Side-chain replacements in a minibinder against a bacterial acetyltransferase

The target was bacterial [ribosomal protein bS18]-alanine N-acetyltransferase. Its site spanned strands, loops and a stretch of helix, mixing aromatic side chains with charged ones.

Target sequence: MTEVIAIRALEADDLDEMMKIEQLAHEFPWSEATLGSCFGRFYRALGLYLGPELQGFCLLQVLFEEATLMNICIAPAAQGQGLGRQLLQAAIELLKETGVERLLLEVRVGNAAAIALYRRLGFIETGSRADYYQAKEGREDALLMELSLHSS

Starting minibinder, 94 residues: SRPRVLILEAIERLIEEFEKLKEKVKGKPNEKAITRFLNSVIKELEEALKKSKEKSDRELFRILLRQAAKVDKSLDIPPPKFVAEVLFKLVDKV

Folding the sequences together gives this model.
């Protein structure tokens, strides 16, 4: 691999590029309006670049001592290289630097790869929510997970 | 206090919006699952109103924003404009 990996903050001007990745990475992508609603004072966005090209992003909602991972995705062509882990680790470090104490997320119960990644990073299961996600037939449950950001 | 009044009013309005959303999905695919999800969100908002004296302004503000974001993430429905107005008015006060 000859391309340089860079992780940088994203701004609202990056929305069009993010929508391209969103549409490729998710079977049921968010609308541009929903993706765009994750900018502003209580939101943080990080982008992962391979050379000059944005290949992934994550969106965080930060409410005082609690953050939620609102969305994370890597373009399909860039998947399988550990980039999602690198992006999420960068998000975790950003949150620790700002005094956030917990990072929460929801994930499709059928997304075994994402769940395995979250467990390796220290997330624990805290519950479930029925019918949270759109699916081809009906809806899919979410697994709820949490990472403590305190050193212990 | 003024921040608390605005937050509680926004929670009440959000409940009303989600009740209207339940009416919009009547007869549509996934009606029962979406209604069940919205009922769970409404219940959390109603409990926040009921027990508001036991909660700080920050806790109530977080509940408002989290429940709006939860519906947005689950149903692809951005928060109503009045939620953004409450954010703008209260950004430095909670």
């Amino acid at each position: 691999m000859t391309e340089v990996i860079a992780i940088r903050a994203l701004e609202a001007d990056d929305l069009d590029e993010m929508m391209k990745i969103e549409q490729l990475a998710h079977e049921f992508p968010w609308s541009e309006a929903t993706l765009g609603s994750c900018f502003g004072r209580f939101y943080r966005a990080l982008g992962l670049y391979l050379g000059p090209e944005l290949q992934g992003f994550c969106l965080l909602q930060v409410l005082f001592e609690e953050a939620t991972l609102m969305n994370i995705c890597i373009a399909p062509a860039a998947q399988g290289q550990g980039l999602g882990r690198q992006l999420l680790q960068a998000a975790i470090e950003l949150l620790k630097e700002t005094g956030v104490e917990r990072l929460l997320l929801e994930v499709r119960v059928g997304n075994a790869a994402a769940i395995a990644l979250y467990r390796r990073l220290g997330f624990i299961e805290t519950g479930s929510r029925a019918d949270y996600y759109q699916a081809k037939e009906g809806r899919e449950d979410a697994l709820l997970m949490e990472l403590s950001l305190h050193s212990s | 206090s003024r921040p608390r009044v605005l937050i509680l009013e926004a929670i009440e309005r959000l409940i009303e919006e989600f009740e209207k959303l339940k009416e919009k999905v009547k007869g549509k695919p996934n009606e029962k699952a979406i209604t069940r999800f919205l009922n769970s969100v409404i219940k959390e908002l109603e409990e926040a109103l009921k027990k508001s004296k036991e909660k700080s302004d920050r806790e109530l503000f977080r509940i408002l924003l989290r429940q709006a974001a939860k519906v947005d993430k689950s149903l692809d429905i951005p928060p109503p404009k009045f939620v953004a107005e409450v954010l703008f008015k209260l950004v430095d006060k909670v």

All structures and effects on binding were computed, and none was tested experimentally.

At the start, binder helix 2 lay against target R129, D131 and R139. Helix 3 ran from target F64 to W30, the following loop met target S31 and T34, and helix 4 covered target R41 and F42. Each trial made replacements in the current lead, meaning the best binder up to that point.

Trial 1. L75D+P78V greatly weakened predicted binding. Binder L75, ending helix 3, had only grazed target R139, and loop residue P78 had grazed target T34. The variant could not be placed reliably. Such light contacts did not explain the loss, though either replacement may have disturbed the binder's own fold.

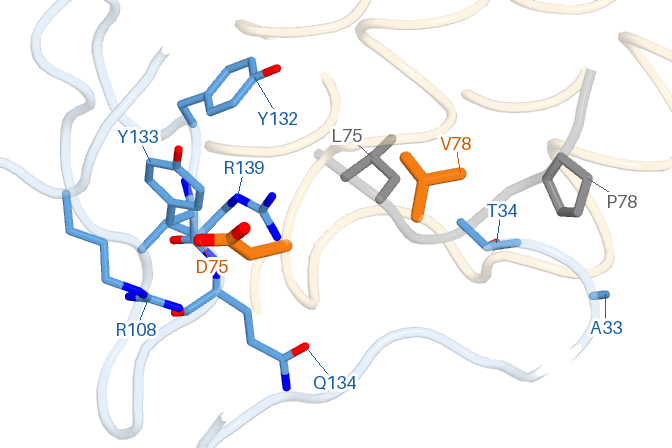
L75D+P78V laid onto the earlier pose near target T34 and R139, with old side chains gray, new ones orange and target residues blue. Dashes in these pictures mark polar contacts in a single prediction; the discussion ignores those that don't recur across predictions.

Trial 2. What R36Y did was reduce modelled binding. The arginine in helix 2 had formed a salt bridge with target D131, and the variant had no dependable pose. Tyrosine carries no positive charge, so losing that pairing was a plausible cause.

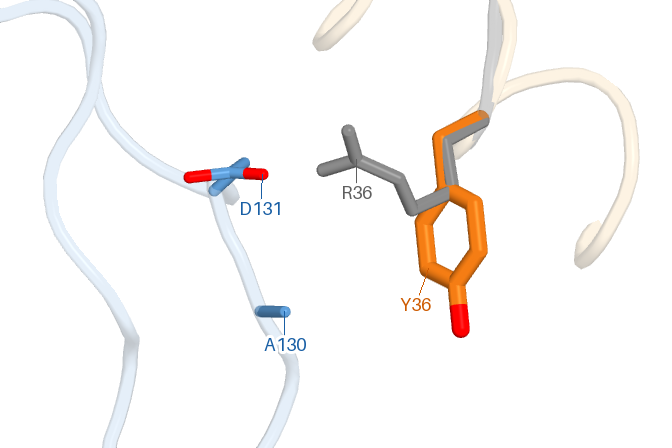
R36Y laid onto the earlier pose beside target A130 and D131.

Trial 3. D76G made the binder bind worse in the prediction. This loop aspartate had hydrogen-bonded to target S31 and T34, and without it the binder's placement was uncertain. Glycine offers no side-chain bonds and may also have loosened the loop.

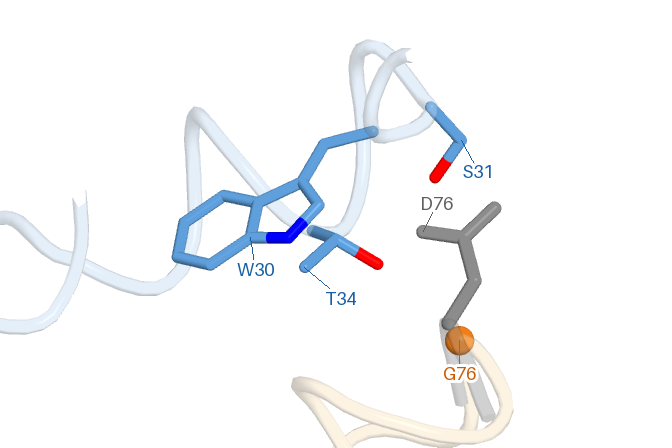
D76G with target W30, S31 and T34.

Trial 4. The predicted effect of A84Y was stronger binding, and the variant became the current lead. The alanine in helix 4 had no lasting contact, whereas tyrosine just reached target S37 and Y43. Elsewhere, binder L65 gained packing against target F42 and Q61, and binder R62 bonded to the backbone of target L63. The benefit may have come from better seating overall.

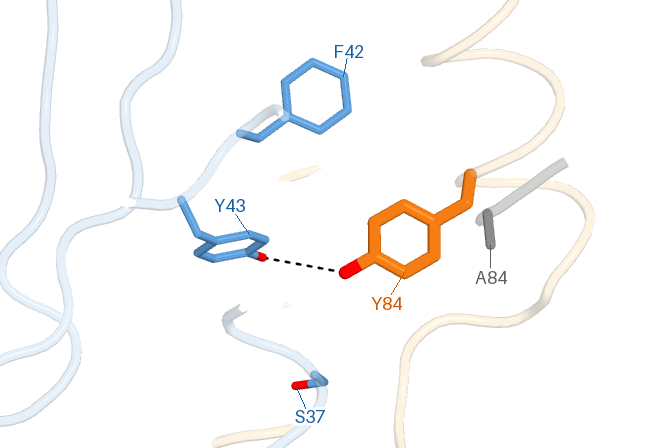
A84Y with target S37, F42 and Y43.

Trial 5. With D76N, the binder was expected to bind about as before, and the lead stood. Asparagine still hydrogen-bonded to target S31 and T34 and also reached target P29 and W30, while binder K73 lost a bond to the backbone of target M70. Hydrogen bonding seemed to matter more here than charge.

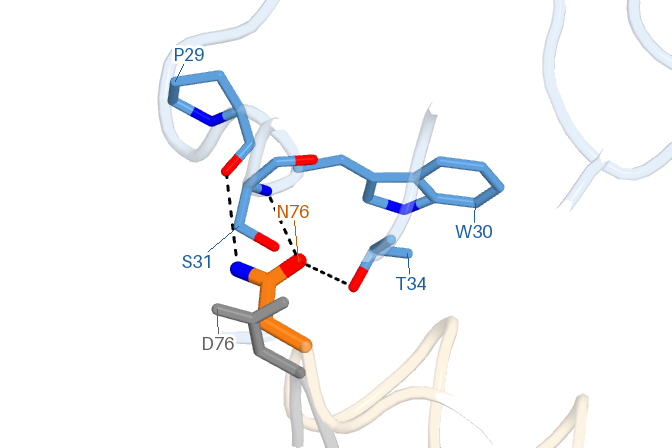
D76N with target P29, W30, S31 and T34.

Trial 6. Predicted affinity for R36K+S74Y fell far below that of the current lead. Binder R36 had paired with target D131, and binder S74 had hydrogen-bonded to target R139 and the backbone of Y132. No trustworthy pose emerged. Lysine's shorter reach or tyrosine's bulk could have been responsible, but the trial did not separate them.

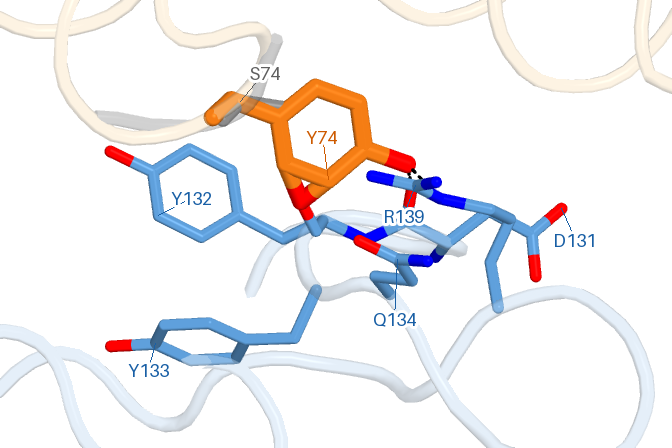
S74Y with target D131, Y132 and R139.

Trial 7. K70Y greatly improved predicted binding and was carried forward. The lysine in helix 3 had held its positive charge close to target R129, whereas tyrosine rested against target E106, R129 and Y132. Exchanging repulsion for a broad, neutral ring probably explained the gain, which came despite the loss of binder E44's salt bridge to target R129.

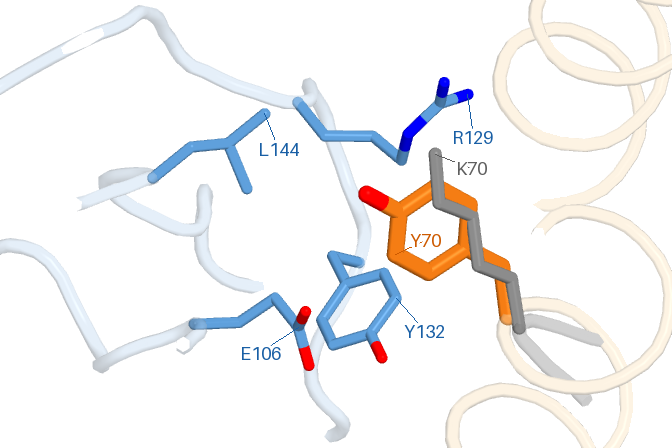
K70Y with target E106, R129, Y132 and L144.

Trial 8. What E44G did was sharply reduce computed binding. In the current lead, this glutamate only brushed target R129, and glycine made no steady contact. That small difference hardly accounted for the result. Glycine favors helices poorly, so it may have destabilized helix 2.

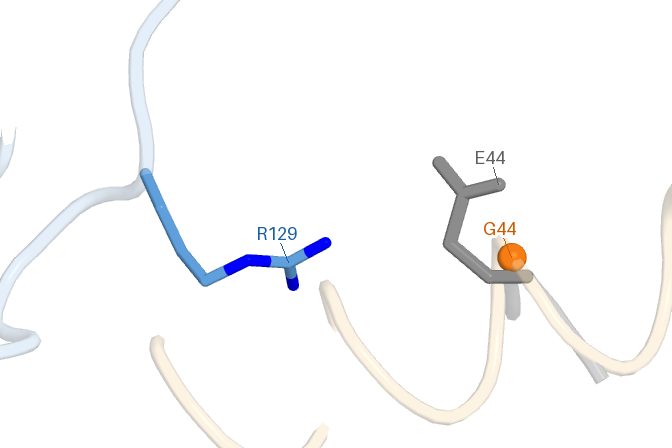
E44G with target R129.

Trial 9. F61M+R62K made the binder bind better in the model, and both helix 3 replacements were kept. Methionine lay against target F64, as phenylalanine had. Lysine retained the salt bridge to target E65, lost the one to E66 and added packing against target F64 and E65. Either flexible side chain might have improved the fit.

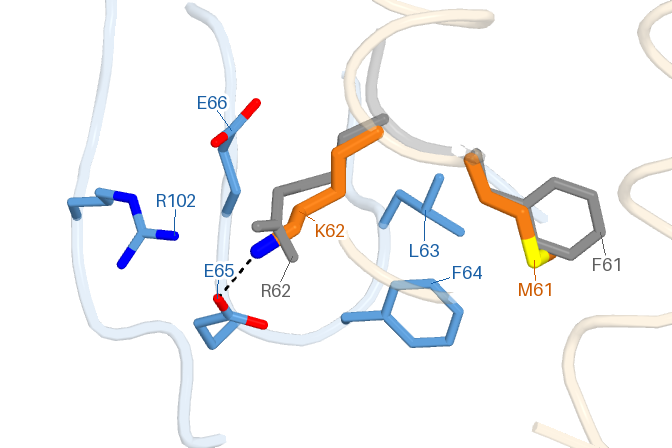
F61M+R62K with target L63, F64, E65, E66 and R102.

Trial 10. The expected effect of Q67F+I77E was binding neither stronger nor weaker, so neither was retained. Before and after, binder position 67 only skimmed target R129, and position 77 skimmed target T34. Both seemed peripheral, although binder D72 lost its hydrogen bond to target T34.

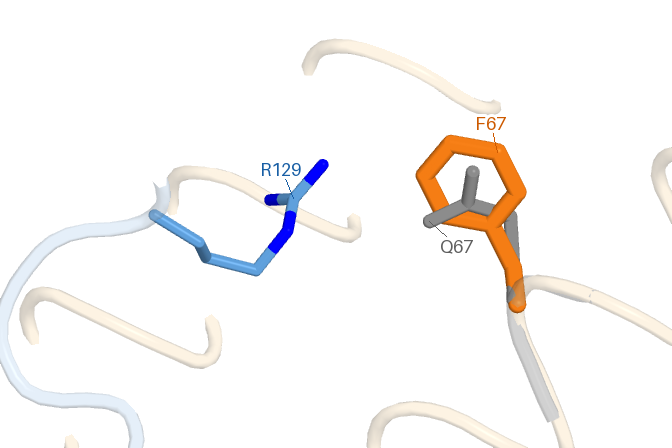
Q67F with target R129.

Trial 11. With A33T+L87Y, the binder was predicted to bind far less readily. Threonine kept alanine's contacts with target D131 and R139, while tyrosine kept leucine's contact with target F42 and added L63. However, binder N30 lost its packing against target G138 and R139, as did binder L65 against target Q61. Extra bulk at either position may have shifted the helices.

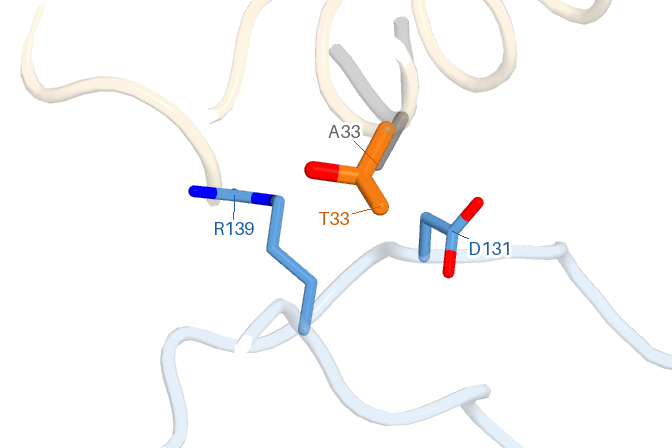
A33T with target D131 and R139.

Trial 12. Computed affinity for K62R stayed level with the current lead, which kept its lysine. Restoring arginine recovered the salt bridge to target E66 but gave up packing against target F64 and E65. Because this reversal cost little, the gain in trial 9 probably came mainly from F61M.

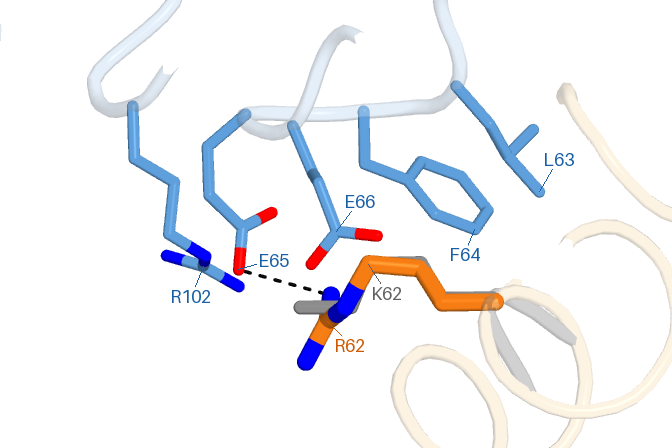
K62R with target L63, F64, E65, E66 and R102.

Trial 13. S74Y+D76T weakened modelled binding. Tyrosine still touched target Y132 and R139 but lost serine's bond to the Y132 backbone. Threonine rested on target S31 without aspartate's hydrogen bonds to S31 and T34. Both variants containing S74Y had now fared poorly, suggesting a preference for serine, although neither tested it alone.

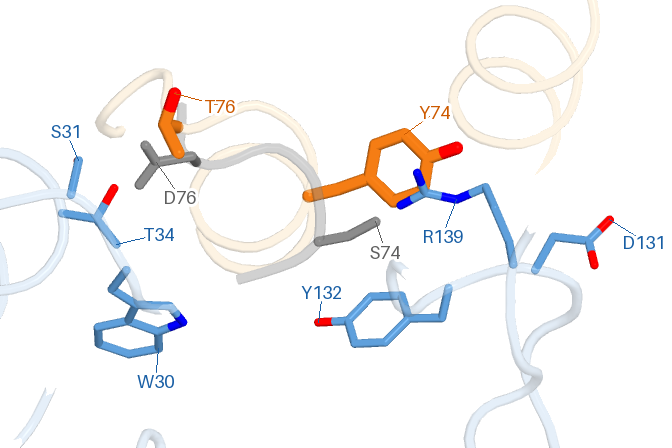
S74Y+D76T with target S31, T34, Y132 and R139.

Trial 14. What I34E+F88L did was leave predicted binding much as it was, and the lead was unchanged. Glutamate added a salt bridge to target R139, which isoleucine had simply lain against. Leucine met target R41 and F42 more fully than phenylalanine had. The contacts did not explain why these additions brought no benefit.

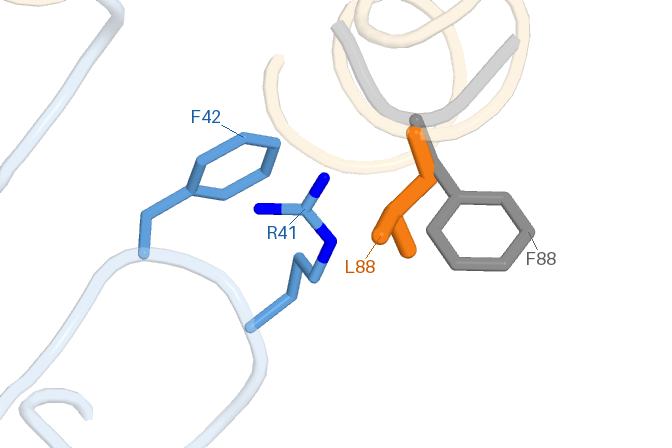
F88L with target R41 and F42.

Trial 15. D72Q+F88E made the binder bind better in the prediction, and this variant became the current lead. In helix 3, glutamine traded aspartate's hydrogen bond to target T34 for bonds to target S37 and Y43, plus packing against M70. In helix 4, glutamate formed a salt bridge with target R41, which phenylalanine had scarcely reached. Longer reach and complementary charge were both plausible contributors.

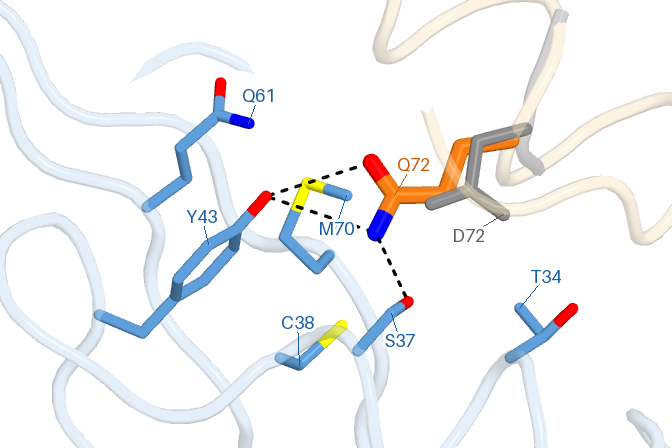
D72Q with target T34, S37, Y43 and M70.

Trial 16. The computed effect of Q67G+D76N was essentially unchanged binding, and the pair was not kept. Glycine gave up a faint contact with target R129. Asparagine preserved the bonds to target S31 and T34 and added one to the backbone of target P29, much as in trial 5. Glycine appeared more tolerable here than at binder position 44.

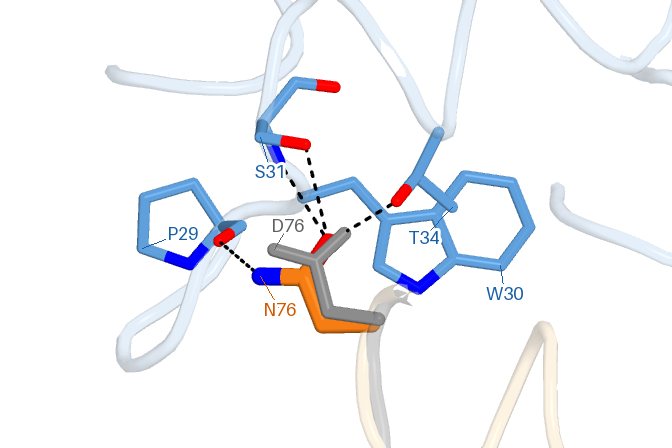
D76N with target P29, W30, S31 and T34.

Trial 17. With S40T, the binder was expected to bind as readily as before, and serine stayed. Its hydrogen bond from helix 2 to target R129 became a glancing contact with threonine, suggesting that this bond contributed little.

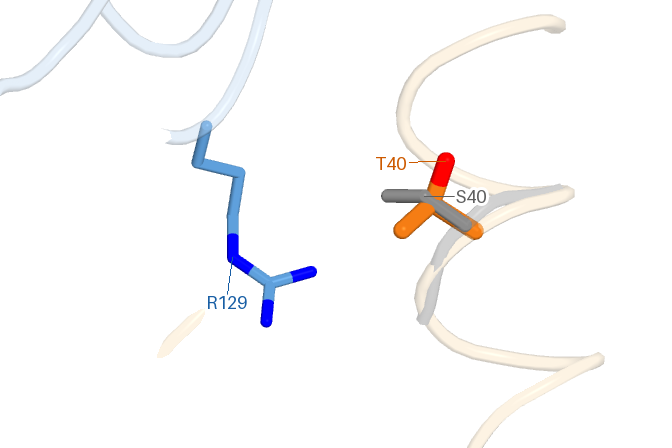
S40T with target R129.

Trial 18. Predicted affinity for R66L showed no real departure from the current lead, which was retained. Leucine exchanged arginine's salt bridge with target E66 for packing against target L104. Binder K73 also gained a backbone bond to target W30, while binder E44 lost its salt bridge to target R129. These changes may have roughly cancelled.

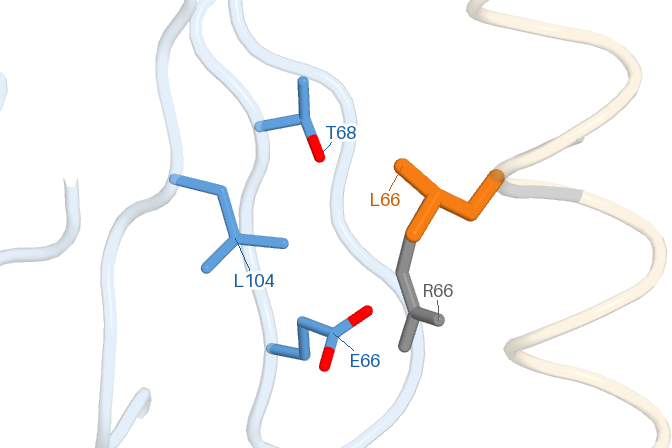
R66L with target E66, T68 and L104.

The best design overall came from trial 15. It carried F61M+R62K+K70Y+D72Q+A84Y+F88E and was predicted to bind far better than the start, with a confidently modelled interface.

Final sequence: SRPRVLILEAIERLIEEFEKLKEKVKGKPNEKAITRFLNSVIKELEEALKKSKEKSDRELMKILLRQAAYVQKSLDIPPPKFVYEVLEKLVDKV

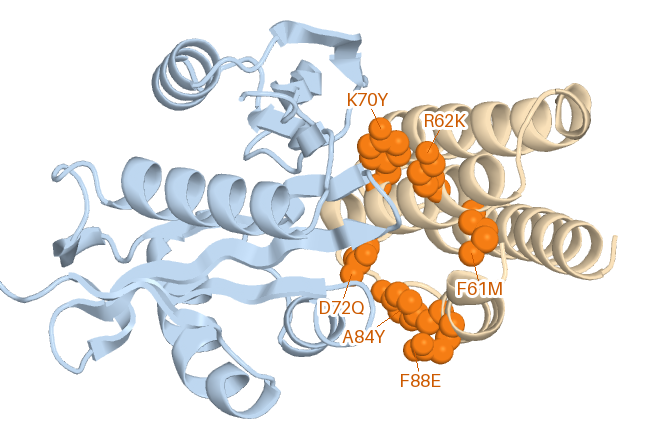
The final complex, with the target pale blue, the binder pale orange and side chains that differ from the start as orange spheres.

Along binder helix 3, the predictions favored tyrosine at 70 against target R129 and Y132, and probably methionine at 61 against target F64. Position 62 accepted lysine or arginine, and 66 accepted arginine or leucine. Binder L65 against target L63, and K73 between target W30, M70 and E106, also carried the interface but were never varied. In the following loop, position 76 did best with aspartate or asparagine bonding to target S31 and T34.

On the flanking helices, the predictions favored arginine at binder position 36 opposite target D131, and tyrosine at 84, which in the final design hydrogen-bonded to target Y43. Glutamate at 88, facing target R41, was favored jointly with glutamine at 72, reaching target S37 and Y43.

The predictions argued against lysine at binder position 70, tyrosine at 36 and glycine at 44 or 76. Less certainly, because the evidence came from paired replacements, they favored keeping binder L75 and P78 and avoiding extra bulk at binder A33, S74 and L87.